# Side-chain requirements of a minibinder for a phage tail protein

The target is a phage tail protein from Betaproteobacteria.

Target sequence: MIKFNVKVDDSATRRALKNLQDNLQDKVLRQAINKVAEKARAEINRAIPEEFAVKASEVRNAINLRKARSGNLEAVIEIFGSARKRGRSLNLIHFLAAVRGLAVRGKRAKKKDLAALDQQIGFLIKKAGGLKHIEGAFIGNKGRTVFRRTGKGRLPIEPVQVIGFSQMFTSRRISKRVMAKINTEMPVEIGRALNLLMGRR

Starting binder sequence: MEFFLEIFTENNSGPVFFKISKDDLEKLIKELEDLDDEEAKALKKILSKGKHLFLPFIVTVTFTNEDGDDEATEKRLDVGIVLSKK

Predicted starting complex, target first:
């Protein structure tokens, strides 16, 4: 039974609403989420070095952003344990406190310089936690790795691994700060993208 | 006639208002891809009647590690875009 009504274009109405929804998703929300995700990544790059004594460049190099695409409003931030994007932890060498006039990371270190480092340095993991000294720890691998002896002799040795960047992010203080940034920026970026779509600046 | 665009997020207590002029509405409709004359007329008719048009979306920012074995942390946002005449 066919009924005619004033809305002869009911199918046109459904197509128009679908079209509006698809355009808002693609031109507004996808742009907005990607901007927010970039700001979230930047916030991680700031938050981690504020709490942990690590290089901001190493944090930045440990984070990948996969942007949202058409039809899927999900941005993915991958946070690796290290800047080399391997493993879940960092060697303690990444927390080396400054040493007077010695630069051993990434260089061939002299034997006497390594010994002086062991005697004159500590490790700063959390900035608030202060300088740490680990009994039996020593620097090897041309200044790139902190080891410790696990027995009475020179061997065996083990690398000293501590918290990595992905675990730092799960810290309540850092993760809550990043989530708050997302909450603050999402309405702003949606509004901005809507204005651009409507020709406003 | 003026329209207000209301944006809701799960964690936002109030909408963000944008005033939309008739000219801005026409620009919005022109920016819609593949909209034929019937569809454009239908959309203008809905909006000119002063009805609220609510379009819900789910937006997600996901945090994960290299192998996906660490707990994925997800920030899900329920987003409503409301076009309304005031």

All structures and effects are computed rather than measured, with each effect drawn from a comparison of predicted interfaces.

## The third strand and its aromatic residues

The first design introduces D36Q+F57E into the starting binder, which serves as the parent. Binder D36 forms a salt bridge with target R15, while F57, on the third strand, rests against target Q21, Q25, L29 and L73. The pair is predicted to impair binding. No reliable bound arrangement emerges. Placing a carboxylate among leucines is probably costly, although removing the salt bridge may also matter.

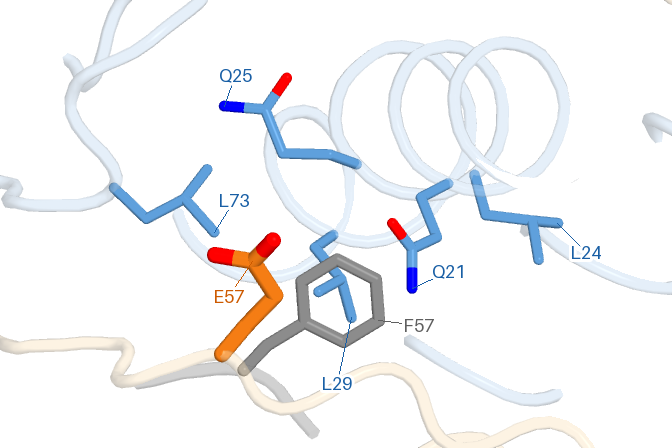
F57E near target Q21, L24, Q25, L29 and L73, with the old side chain in gray, the new one in orange and target residues in blue. Dashes in these pictures mark polar contacts in a single prediction; the text counts only contacts that most of the models share.

F57L alone replaces the same ring, beside target L29 and L73, with a smaller hydrophobic group. This mutation is predicted to destabilize the complex. The binder again cannot be placed with certainty, which suggests that the site needs the size or flat shape of phenylalanine as well as its nonpolar character.

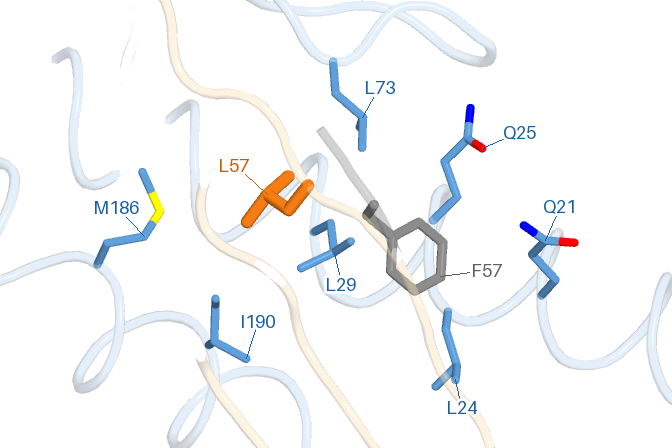
F57L, superimposed on the parent's pose, with target Q21, L24, Q25, L29 and L73.

In F18R+F63T, the binder gives up F18, a second-strand residue touching target N195, and F63, which occupies a pocket of target I44, I77, F169, V178, M179 and I182. Impaired binding is predicted. Without a dependable pose, the new contacts are unknown. Threonine is plausibly too small and polar for the pocket, but its effect cannot be separated from that of the arginine.

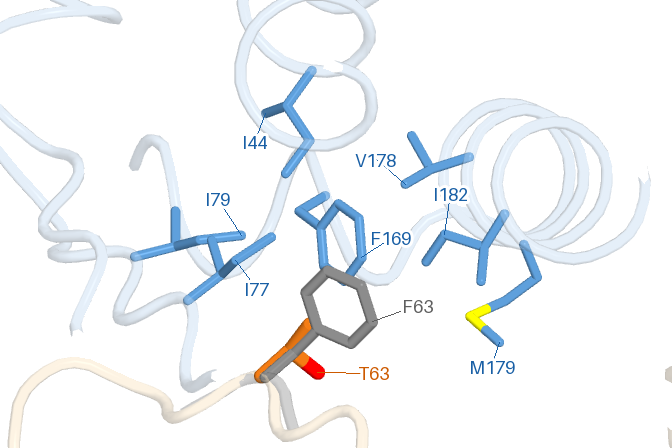
F63T among target I44, I77, F169, V178, M179 and I182.

F63Q+D69S alters the same pocket residue along with binder D69, a loop residue with no persistent target contact. The design is predicted to destabilize the complex, so the starting sequence remains the parent. Its placement is also uncertain. A likely cost is the burial of an amide where hydrogen-bond partners are scarce.

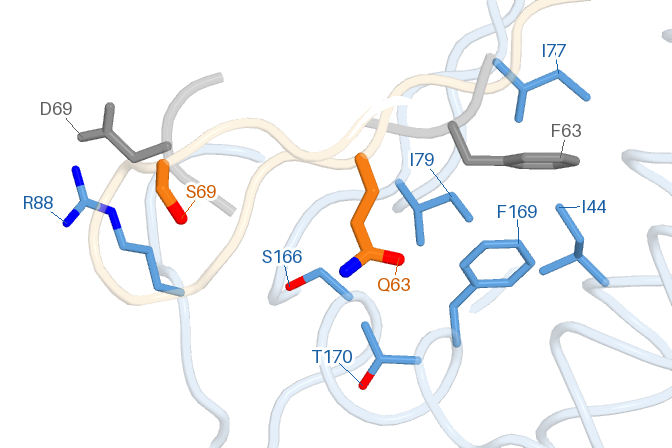
F63Q+D69S with target residues including I44, I77, R88 and F169.

## Contacts around target L20

I29L+L55F changes binder I29, on the first helix and without a steady partner, and L55, which touches target L20 from the third strand. Together the mutations are predicted to stabilize the complex, and this design becomes the parent. L29 now meets target L20, and F55 spreads across target F4, L17, L20, Q21 and L24. Fuller coverage of this largely nonpolar surface probably outweighs the hydrogen bonds lost at binder E33, though neither mutation can be credited alone.

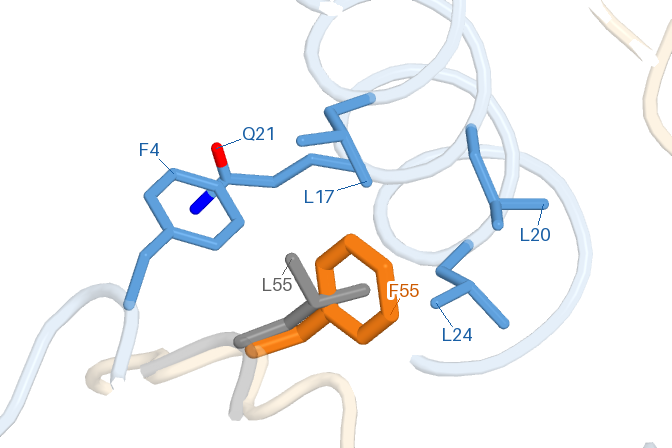
L55F beside target F4, L17, L20, Q21 and L24.

Two binder loops change in N12D+E33A. N12 has no regular contact, and E33 by now only grazes target A16, N19, L20 and N23. The prediction is improved binding, and both mutations are carried forward. D12 still has no partner, whereas A33 settles against target L20. A methyl group may suit that leucine better than a carboxylate does, but a contribution from D12 cannot be excluded.

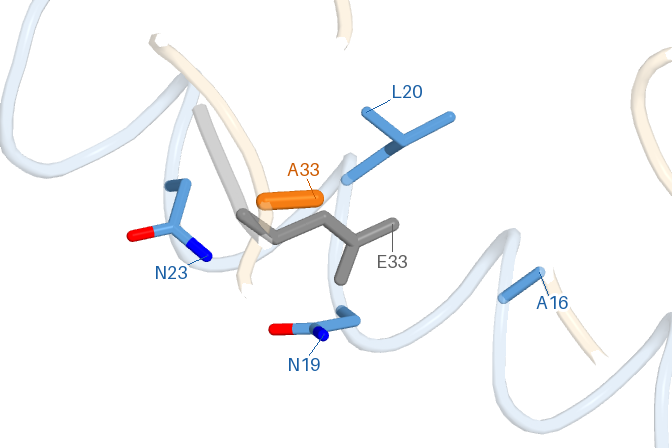
E33A beside target A16, N19, L20 and N23.

## Hydrophobic contacts of the helices and third strand

K51G+F63M removes a binder loop lysine that brushes target N5 and replaces the ring in the pocket around target F169. Predicted binding is essentially unchanged, and the parent is kept. M63 contacts target I77, F169 and I182, only part of the pocket, while binder H52 and F54 gain hydrogen bonds to target N5 and K3, respectively. Flexible, nonpolar methionine may be an adequate substitute, or the new bonds may offset a loss.

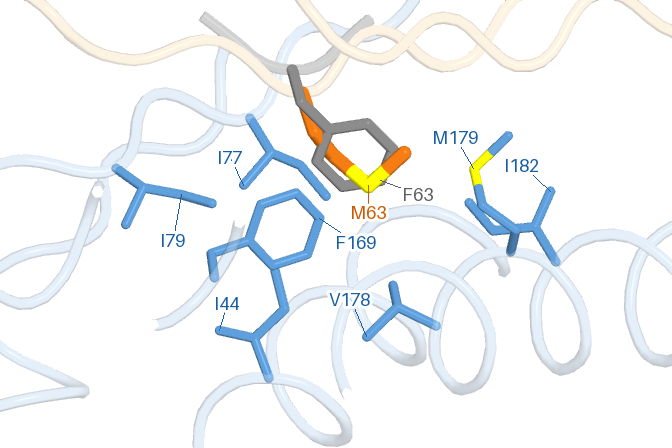
F63M among target I44, I77, F169, V178, M179 and I182.

The next design is L43H+V61L. On the binder's second helix, L43 lies against target A16, L17 and L20; on the third strand, V61 meets target I33, I77 and I182. The combination is predicted to destabilize the complex severely. H43 retains only target A16, and L61 trades target I77 for A37. A polar imidazole probably fits poorly against the leucines, and the bulkier L61 may add strain.

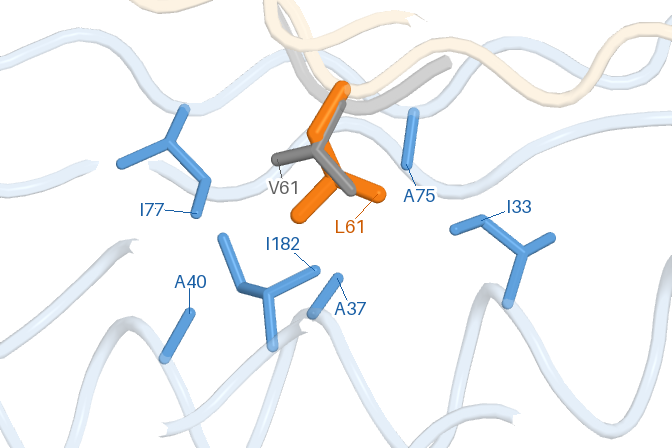
V61L with target I33, A37, I77 and I182.

D12S+L32F pairs a change at the noncontacting binder position 12 with enlargement of L32, which touches target L20, N23, L24 and L197. The complex is predicted to be about as stable as before, and neither mutation is retained. F32 additionally reaches target K27 and V28, but binder L28 and L29 lose their contacts with target L197 and L20, respectively. The ring appears to redistribute packing without a net gain.

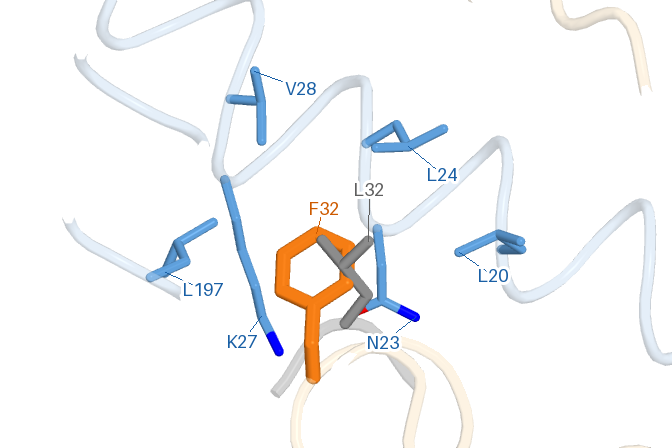
L32F with target L20, N23, L24, K27, V28 and L197.

F54P+F57M alters the third strand, where binder F54 skims target K3 and F57 contacts target Q21, L24, Q25, L29 and L73. These mutations are predicted to impair binding greatly. M57 loses target Q21 and L73, and binder K19 no longer hydrogen-bonds to target R200. Loss of the ring is a likely cause, as with F57L, though proline lacks a backbone NH and may also distort the strand.

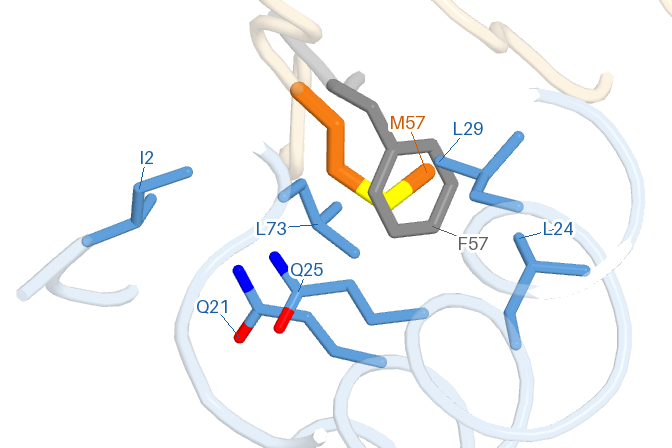
F57M with target Q21, L24, Q25, L29 and L73.

F55Y adds a hydroxyl to the binder ring that covers target L17, L20, Q21 and L24. The addition is predicted to destabilize the complex. Y55 keeps only a marginal contact with target Q21, and neighbouring binder F54 moves onto target L20 and L24. The hydroxyl is presumably hard to bury among leucines, so the strand rearranges.

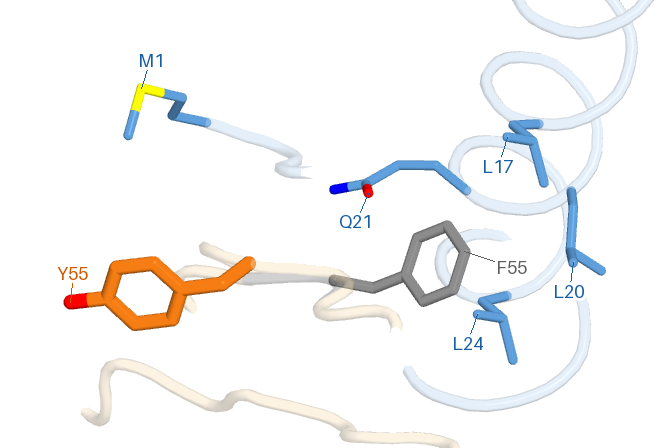
F55Y with target L17, L20, Q21 and L24.

## The target's C-terminal helix

On the binder's fourth strand, K75 lies along target M179 and I182 and hydrogen-bonds to N183. Reversing its charge with K75E is predicted to impair binding. E75 preserves all of these interactions, so its direct contacts do not explain the result. Additional negative charge in an already acidic stretch of the binder is one possible cause.

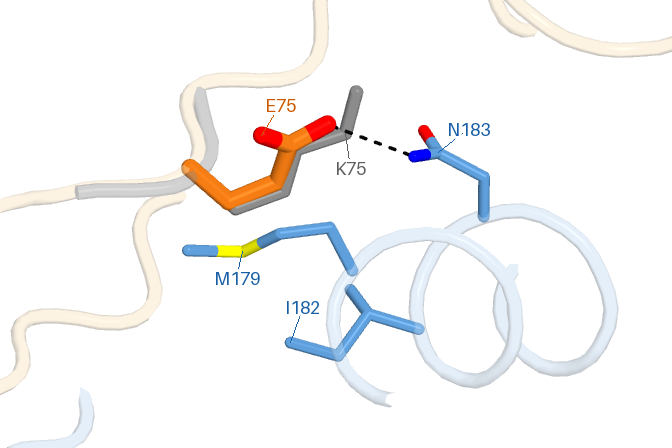
K75E beside target M179, I182 and N183.

F18L shrinks a binder side chain that, in the current parent, contacts target G191, L194 and M198. The mutation is predicted to improve binding, and the design becomes the new parent. L18 sits against target G191, L194 and N195, and binder V16 gains contact with target V188. Leucine may fit the shallow surface at the glycine more closely, letting the strand settle against the helix.

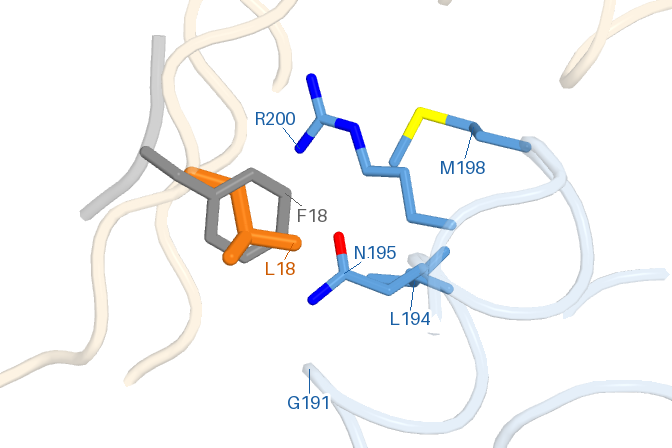
F18L beside target G191, L194, N195 and M198.

K75V removes the charge from the binder lysine, which now contacts only target M179 and I182. Little change in binding is predicted, and the parent keeps its lysine. V75 touches the same residues. Read alongside K75E, this suggests that the position supplies nonpolar contact and can spare a positive charge, but tolerates a negative one less well.

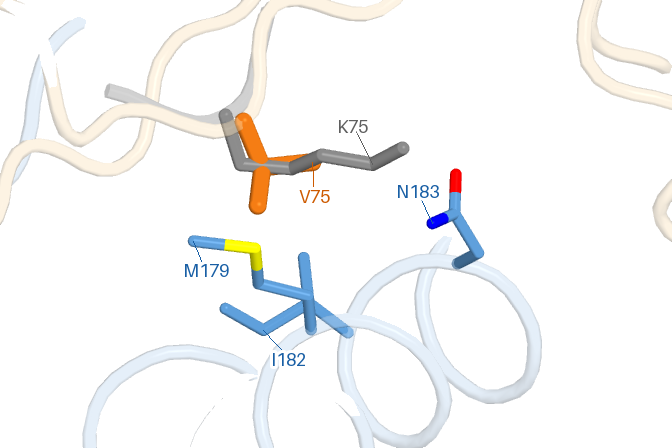
K75V beside target M179, I182 and N183.

## The site at target L29 and the interface rim

F57I puts a β-branched side chain in place of the binder ring lying against target Q21, L24, Q25, L29 and L73. A large destabilization of the complex is predicted. I57 keeps only L29 of these partners and picks up target I2. Isoleucine probably cannot span the site, consistent with the other replacements at this position.

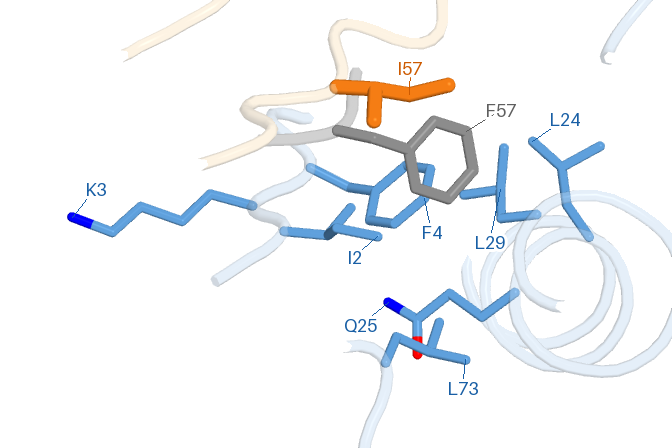
F57I with target I2, L24, Q25, L29 and L73.

K19M+D34A neutralizes binder K19, which has a backbone hydrogen bond with target R200, and D34, a loop residue in glancing contact with target N19. The pair is predicted to impair binding and is not retained. M19 keeps the hydrogen bond, A34 has no lasting contact, and binder V16, L28 and L43 lose some packing. The local contacts offer no clear explanation, and the effect may be indirect.

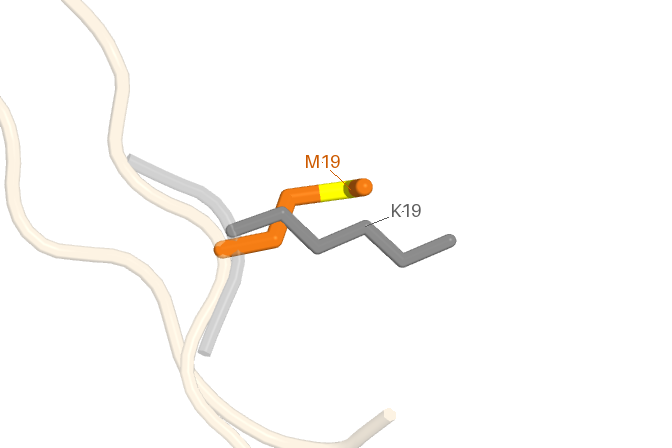
K19M, with no target residue near enough to be drawn.

## The assembled interface

The best design overall carries N12D+F18L+I29L+E33A+L55F. It is predicted to improve binding greatly over the starting binder, and its interface is modelled with confidence.

Final binder sequence: MEFFLEIFTENDSGPVFLKISKDDLEKLLKELADLDDEEAKALKKILSKGKHLFFPFIVTVTFTNEDGDDEATEKRLDVGIVLSKK

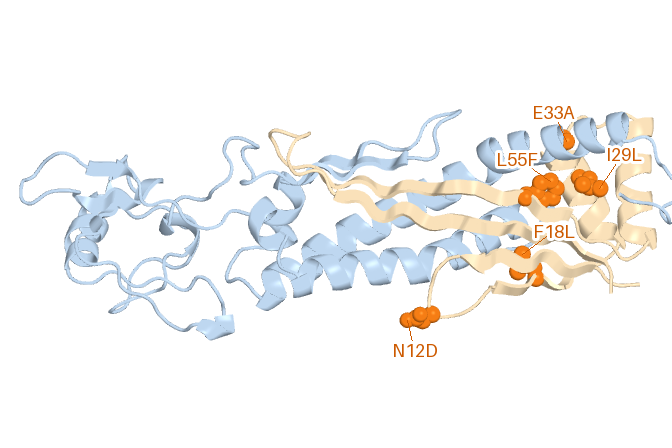
The final complex, with the target in pale blue, the binder in pale orange and side chains that differ from the start as orange spheres.

The predictions favor a binder that combines strand pairing with broad hydrophobic coverage. Binder T60, T62 and T64 form backbone hydrogen bonds along target L73 to I79, and nearby phenylalanines cover nonpolar sites. F55 spans target L17 to L24, where tyrosine is disfavored. F57 bridges target L24, L29 and L73, and every design that replaces it fares worse. F63 fills the pocket around target F169, where methionine is tolerated in one combination but designs with polar replacements are not.

Elsewhere, the predictions favor aliphatic side chains of modest size. Binder L18 suits the surface at target G191, while L29, L32 and L43 surround target L20 and V61 meets target I182. Support for L29 and A33 comes only from paired mutations. Position 75 accepts lysine or valine, and acidic binder residues form salt bridges with target R15, R88 and R200, although their value is not tested in isolation. The changes to avoid are polar groups at the hydrophobic sites, loss of the ring at position 57, glutamate at position 75 and, less certainly, proline in the third strand.